Scientist: The target is a DUF1818 domain-containing protein from Synechocystis, and the site spans a helix, a loop and neighbouring strands.

The target sequence is: MKIRTIQEGEGWRWGFDPNASDFPFLIGSEDWAVELTGAEFADFHRLSRELAQTVTAIAGELMEEEKICCELSSELIWLEIEGYAHAYGLRFILQQGRKVEGGWPAEMVPGLLSSLQTHS

The starting binder, a nanobody, is: EVQLLESGGGEVQPGGSLRLSCAASGFTLSNYPMSWYRQAPGKQREWVSIIITNGYTAYAESVKGRFTISRDNAKNTLYLQMSSLRAEDTAVYYCARSLKPGIGGGGGPGNLYWGQGTLVTVKP

In silico complex, binder last:
């Protein structure tokens, strides 16, 4: 029997349950969590990385005091950042059927993104 | 040699729509981050929107959901579709090109090429 794995930090967590058939992945915080299909998590991971890279690219073009909104989507997930290039929140909406949404405030986002980059 | 020519401005009622165009010459538009800026009377220029080379976009909070930046690479033209216009949107709108090509060009906001502007007036 395989064991569920969880990565977590201040205000965020994500995990993988190898024994789940439909929704093997989880994203959330201490108080909430959303189960994801493999395809949904793959899109979440990819789009969050692309958003972070986009913010870095835009930061060189903008004044530091400017607030930005940037979004990307796939057929499965909508993902948005809002805030400053050096301190932004992250929000998502699942676009298929379930209409689930969630997000993390700016102080939690760096840890989450770093963990996704190093462990998935 | 680098030229940016804005057009499409005019007078519009509150709640109305306009589409601004920026014809680029002297460079390939899709190789550079491209932006719209605006300057209201008596105010400093403010950033409105950007499209970077891979097609991703970002917006100032004040225009999110109302304005859409896009480009037509075949026509070498940048667009700003404006809807739900408000009196506060009255300004001269400028098309601007980043100094450096490519994603993550990093030239800084003071190093832009920009055009002459086009006036948008939203009647009170």
């Amino acid at each position: 029997m395989k064991i569920r794995t969880i990565q977590e930090g201040e205000g965020w967590r994500w995990g993988f349950d190898p024994n789940a058939s439909d929704f093997p992945f989880l994203i959330g915080s201490e108080d909430w969590a959303v189960e994801l299909t493999g395809a949904e998590f793959a899109d979440f991971h990819r789009l969050s990385r692309e958003l972070a890279q986009t913010v870095t690219a835009i930061a060189g073009e903008l004044m530091e005091e400017e607030k930005i909104c940037c979004e990307l989507s796939s057929e499965l997930i909508w993902l948005e950042i809002e805030g400053y290039a050096h301190a932004y929140g992250l929000r998502f909406i699942l676009q298929q059927g379930r209409k689930v949404e969630g997000g993390w405030p700016a102080e939690m986002v760096p840890g989450l993104l770093s963990s996704l980059q190093t462990h998935s | 040699e680098v030229q940016l020519l804005e057009s499409g401005g005019g007078e519009v009622q509150p709640g109305g729509s306009l589409r601004l165009s920026c014809a680029a010459s002297g460079f390939t538009l899709s190789n550079y981050p491209m932006s719209w800026y605006r300057q209201a009377p008596g105010k400093q220029r403010e950033w409105v929107s950007i499209i970077i080379t891979n097609g991703y976009t970002a917006y100032a909070e004040s225009v999110k959901g109302r304005f859409t930046i896009s480009r037509d690479n075949a026509k070498n033209t940048l667009y700003l579709q404006m809807s739900s216009l408000r009196a506060e949107d009255t300004a001269v709108y400028y098309c601007a090109r980043s100094l450096k090509p490519g994603i993550g060009g990093g030239g800084g906001p003071g190093n832009l090429y920009w055009g002459q502007g086009t006036l948008v007036t939203v009647k009170p």

Colleague: Every structure and outcome here is a computational prediction, not a laboratory measurement. Numbering is sequential along each chain, following no antibody scheme.

Scientist: Each round is compared with the best design so far. What does p.Gly108Phe do to binding?

Colleague: Predicted binding becomes far weaker. Binder Gly108, in CDR3, shares a backbone hydrogen bond with target Gly60, whereas the variant cannot be placed reliably. Phenylalanine may fit this loop conformation poorly.

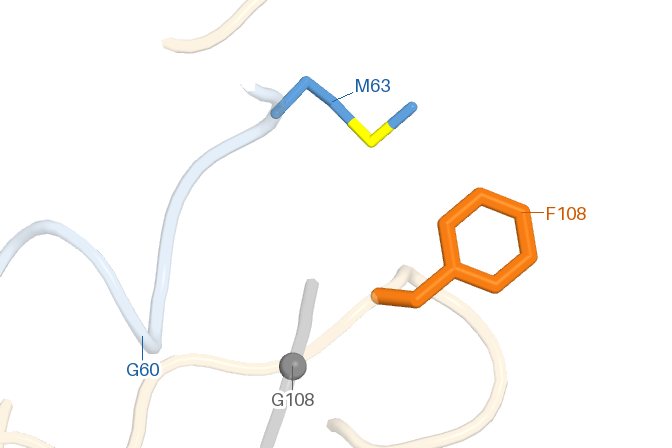
Overlay of p.Gly108Phe on the earlier pose, with the old side chain gray, the new orange, and target Gly60 and Met63 blue. These views use one predicted model apiece and draw its polar contacts as dashes; some don't hold up in repeat predictions, and the text doesn't count them.

Scientist: Would p.Pro33Phe/p.Leu112Tyr bind less well than the start?

Colleague: No, it is predicted to bind better, and both mutations carry forward. In CDR1, Pro33 only grazes target Glu61, while Phe33 rests against target Ala57. In CDR3, Leu112 lacks steady contact, while Tyr112 packs against target Glu61 and hydrogen-bonds to it. The backbone bond to target Gly60 shifts from binder Gly108 to Gly107. Either mutation could contribute.

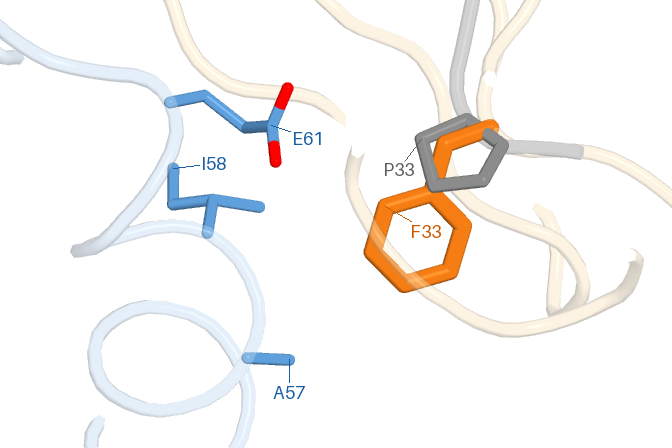
Close-up of p.Pro33Phe with target Ala57, Ile58 and Glu61.

Scientist: Is p.Ile50Glu/p.Gly106Tyr better, worse or equivalent?

Colleague: Far worse in the predictions. CDR2's Ile50 lies against target Ile58, and the backbone of CDR3's Gly106 bonds to target Glu61. The variant has no dependable pose. Burying a charge beside isoleucine could be costly, though neither mutation is isolated.

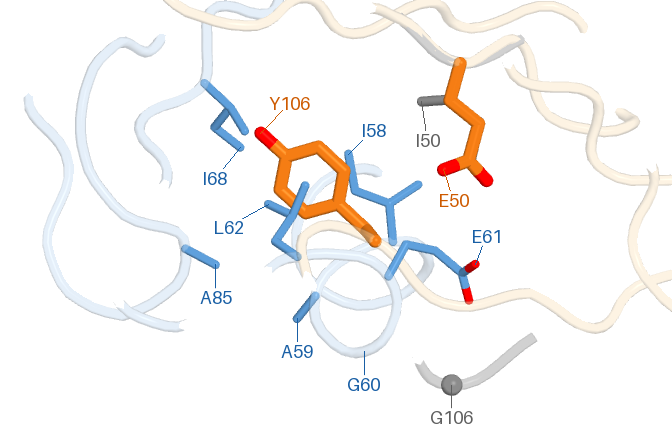
Overlay of p.Ile50Glu/p.Gly106Tyr on the earlier pose, with target Ile58 and Glu61.

Scientist: Good or bad for binding: p.Ile52Phe/p.Tyr112Asp?

Colleague: Very bad, as modelled. CDR2's Ile52 brushes target Thr54 and Ile58, and binder Tyr112 bonds to target Glu61; afterwards, placement is uncertain. Phenylalanine might crowd the helix, or aspartate might repel that glutamate.

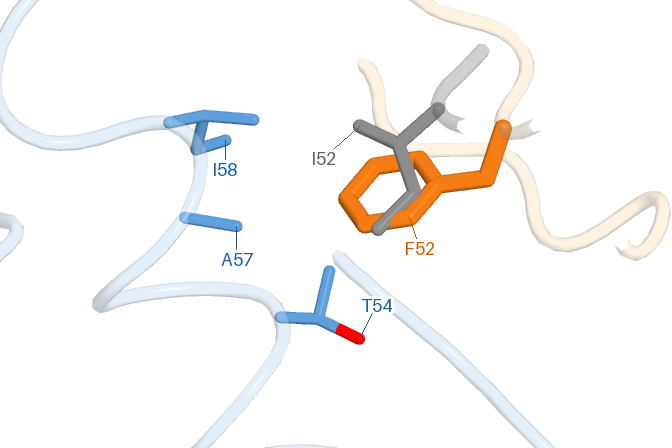
Close-up of p.Ile52Phe with target Thr54, Ala57 and Ile58.

Scientist: What consequence does p.Ala58Glu have?

Colleague: Computed binding becomes much weaker. CDR2's Ala58 sits against target Cys70, and with glutamate no convincing arrangement emerges. A long, charged side chain probably suits this close contact poorly.

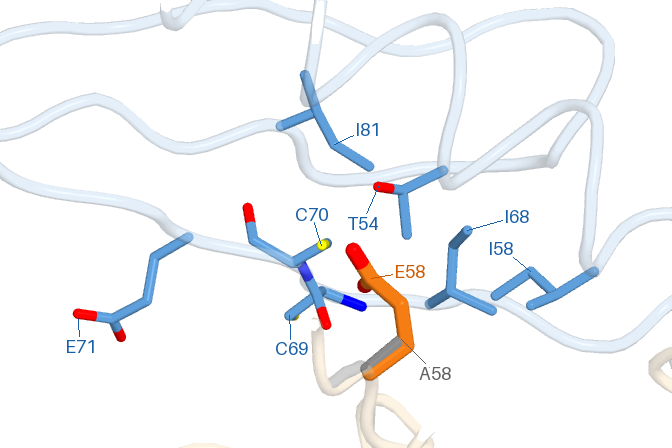
Overlay of p.Ala58Glu on the earlier pose, with target Ile68, Cys69 and Cys70.

Scientist: Would p.Ile52Asp/p.Ala58Thr bind less well?

Colleague: Yes, far less well, by prediction. Binder Ile52 skims the target helix and binder Ala58 meets target Cys70, but the variant's contacts are unresolved. Charge near target Ile58, or threonine's branching, could be responsible.

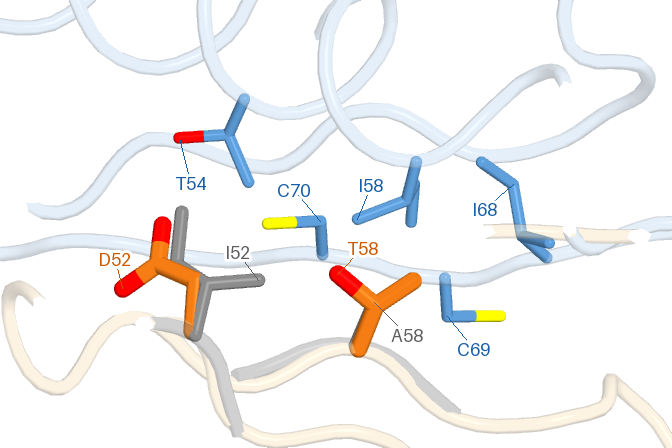
Overlay of p.Ile52Asp/p.Ala58Thr on the earlier pose, with target Thr54, Ile58 and Cys70.

Scientist: How does p.Phe33Tyr rate: better, worse or equivalent?

Colleague: It is a worse predicted binder. Both rings rest on target Ala57, so the contacts don't explain the difference.

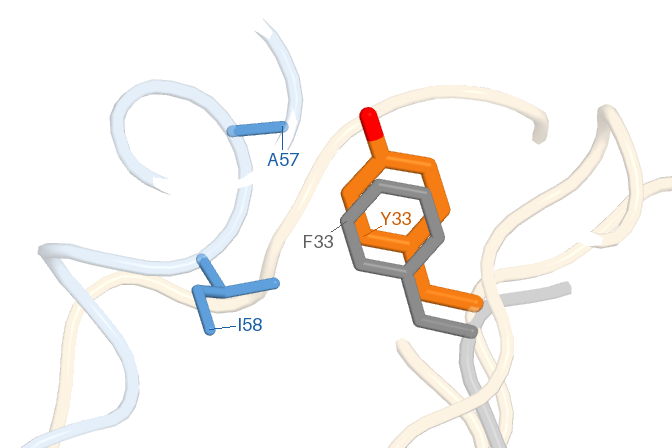
Close-up of p.Phe33Tyr with target Ala57 and Ile58.

Scientist: Is p.Ile103Gly good or bad?

Colleague: Good for predicted binding, and it is kept. CDR3's Ile103 has no stable contact, while Gly103 grazes target Glu61. That glutamate gains packing from binder Phe33 and a backbone hydrogen bond from binder Gly104, losing those from Gly105 and Gly106. The binder's own Glu61 loses its backbone bond to target Lys67. Glycine's flexibility may let the loop settle more favorably.

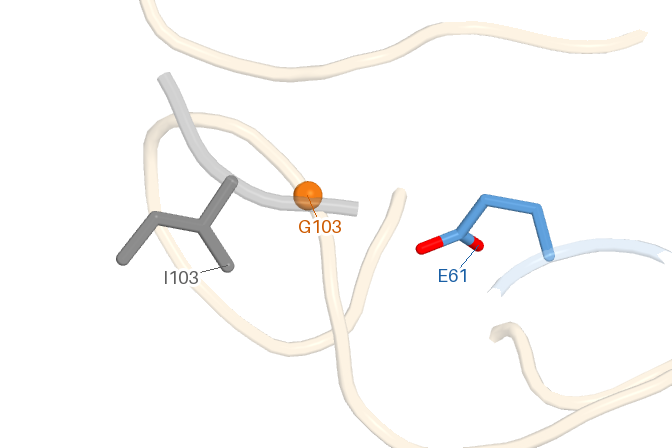
Close-up of p.Ile103Gly with target Glu61.

Scientist: What effect does p.Gly106His have?

Colleague: Essentially none on predicted binding, so glycine stays. Binder Gly106 now only brushes target Gly60 and Glu61, and histidine brushes just Gly60, so little seems at stake.

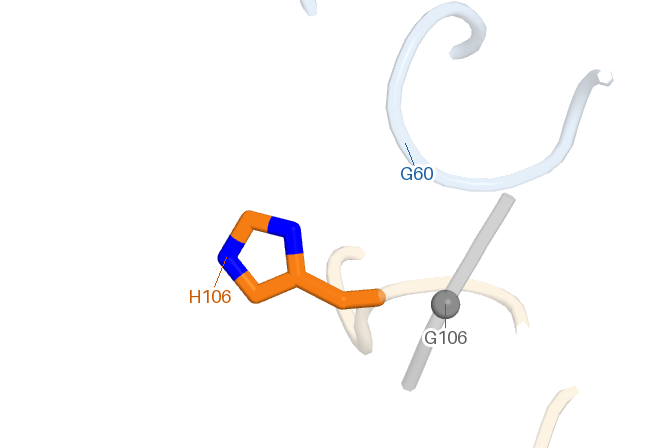
Close-up of p.Gly106His with target Gly60.

Scientist: Would p.Gly103Ala/p.Gly104Tyr bind less well than the best design so far?

Colleague: Yes, much weaker binding is expected. Binder Gly103 grazes target Glu61 and binder Gly104 bonds to it, whereas the variant finds no reliable position. Replacing both glycines may restrict the loop's shape.

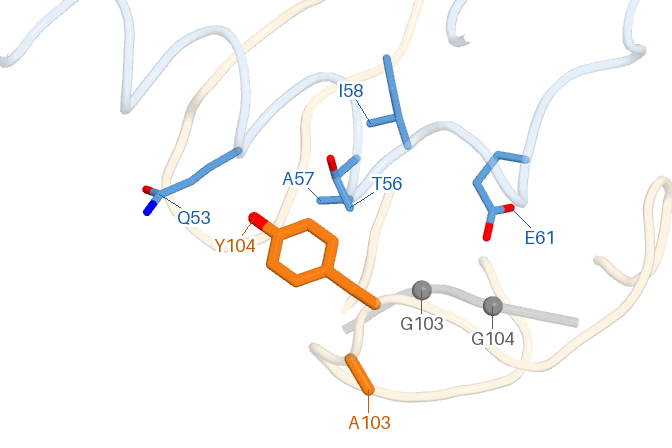
Overlay of p.Gly103Ala/p.Gly104Tyr on the earlier pose, with target Ala57 and Glu61.

Scientist: Evaluate p.Gly108His: better, worse or equivalent?

Colleague: About equivalent as computed, and not adopted. Binder Gly108 lightly touches target Glu61, Leu62 and Met63; histidine grazes only Met63. Binder Gly106 and Gly107 gain backbone bonds to target Gly60 and Glu61, respectively. Unlike in the phenylalanine round, Gly108 has no backbone bond to lose, which may explain the tolerance.

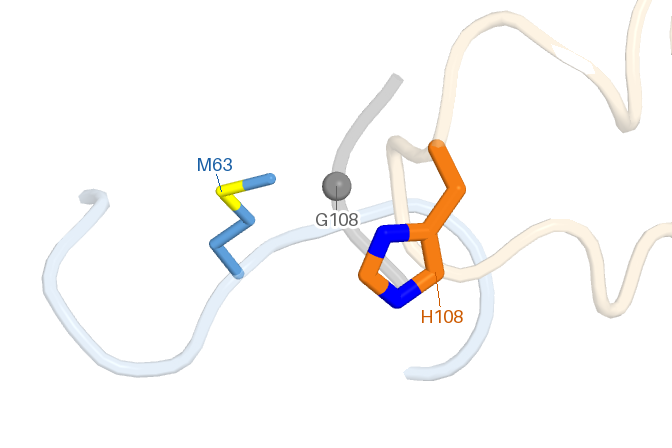
Close-up of p.Gly108His with target Met63, the old binder laid onto the new pose.

Scientist: Good or bad: p.Gly104His/p.Asn111His?

Colleague: Neither, by prediction, so the pair is set aside. In CDR3, His104 keeps the backbone bond to target Glu61, which needs no particular side chain, and neither residue at 111 makes steady contact. Binder Gly105 and Gly106 gain backbone bonds to target Glu61 and Gly60, respectively, without evident benefit.

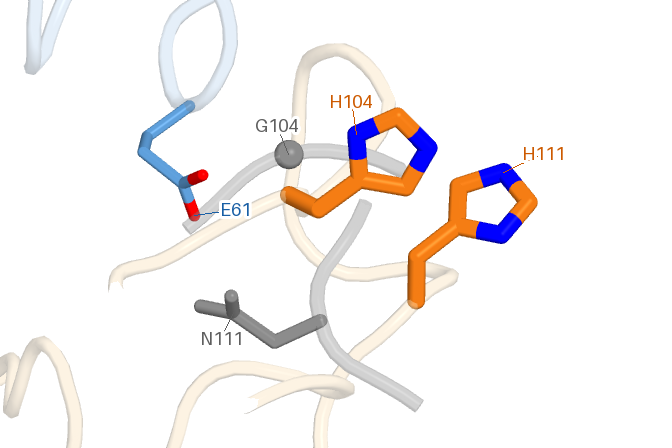
Close-up of p.Gly104His/p.Asn111His with target Glu61.

Scientist: What does p.Thr57Leu/p.Tyr59Leu do?

Colleague: Modelled binding is about unchanged, and neither mutation is kept. In CDR2, Thr57 skims target Cys70, and Leu57 skims Cys69 too. Binder position 59 keeps its backbone bond to target Cys69, perhaps explaining the tolerance, and binder Glu61 regains its backbone bond to target Lys67.

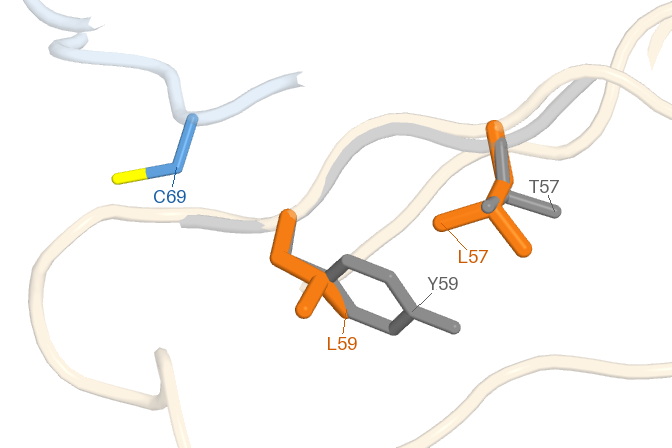
Close-up of p.Thr57Leu/p.Tyr59Leu with target Cys69.

Scientist: Would p.Tyr56Asn bind less well?

Colleague: No, it is expected to bind better, and it carries forward. CDR2's Tyr56 hydrogen-bonds to target Glu50 and lies against Glu50, Thr54 and Leu72. Asparagine gives up that packing but hydrogen-bonds to both target Glu50 and Thr54, while binder Glu61 gains a salt bridge to target Lys67. A compact amide may suit this polar patch better.

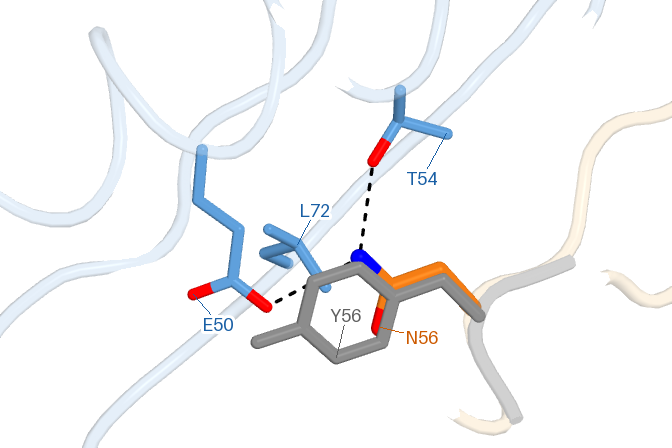
Close-up of p.Tyr56Asn with target Glu50, Thr54 and Leu72.

Scientist: Is p.Phe33Ala/p.Pro109Gly better, worse or equivalent?

Colleague: Worse, as modelled. Binder Phe33 covers target Ala57 and Glu61, while alanine retains only Glu61. CDR3's Pro109 presses against target Met63, while glycine merely brushes Glu61 and Met63. Either loss of packing could matter.

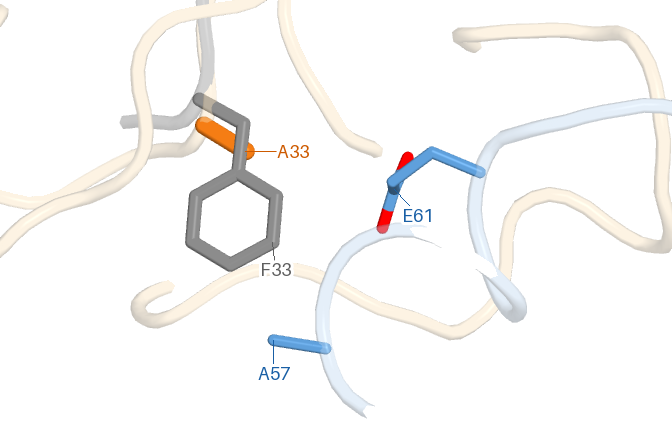
Close-up of p.Phe33Ala with target Ala57 and Glu61.

Scientist: Is p.Tyr112Leu good or bad?

Colleague: Neither in the predictions, so tyrosine stays. Binder Tyr112 by now lacks steady contact, and leucine only grazes target Glu61. This suggests Phe33 matters more in their earlier pairing, although the background differs.

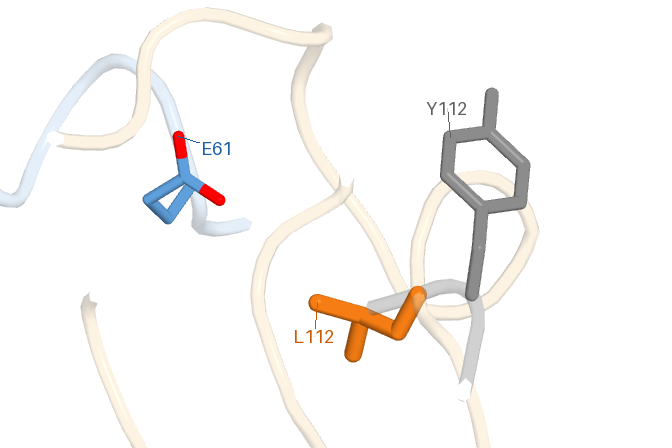
Close-up of p.Tyr112Leu with target Glu61.

Scientist: Which design is best overall?

Colleague: The one carrying p.Pro33Phe/p.Tyr56Asn/p.Ile103Gly/p.Leu112Tyr. It is predicted to bind far better than the start, with a confidently modelled interface.

Its sequence is: EVQLLESGGGEVQPGGSLRLSCAASGFTLSNYFMSWYRQAPGKQREWVSIIITNGNTAYAESVKGRFTISRDNAKNTLYLQMSSLRAEDTAVYYCARSLKPGGGGGGGPGNYYWGQGTLVTVKP

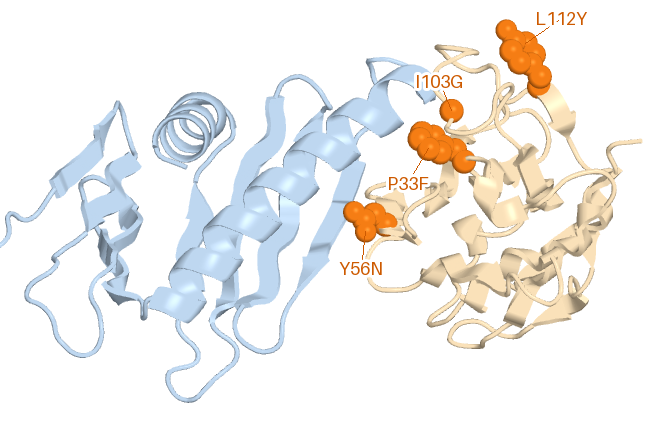
The whole final complex, with the target pale blue, the binder pale orange and side chains differing from the start as orange spheres.

Scientist: What does this target want from a binder?

Colleague: The predictions favor nonpolar side chains against the target helix around Ala57 and Ile58, supplied by binder Phe33, Ile50 and Ile52. They also favor a compact hydrogen-bonding residue at binder 56, a small alanine at 58 and a flexible glycine at 103.

The backbones of binder Tyr59, Gly104 and Gly107 bond to target Cys69, Glu61 and Gly60, respectively, and binder Pro109 meets target Met63. Among framework residues, untested here, Trp47 covers target Leu62, Glu66 and Ile68, Glu61 pairs with target Lys67, and Lys64 forms salt bridges with target Glu80 and Glu82.

On the binder, the predictions disfavor glutamate at 58, tyrosine at 33 and, at least in the starting loop, phenylalanine at 108. Less certainly, since these mutations come in pairs, they argue against acidic residues at 50 or 52, combining Phe52 with Asp112, replacing both glycines at 103 and 104, and trimming 33 and 109 together.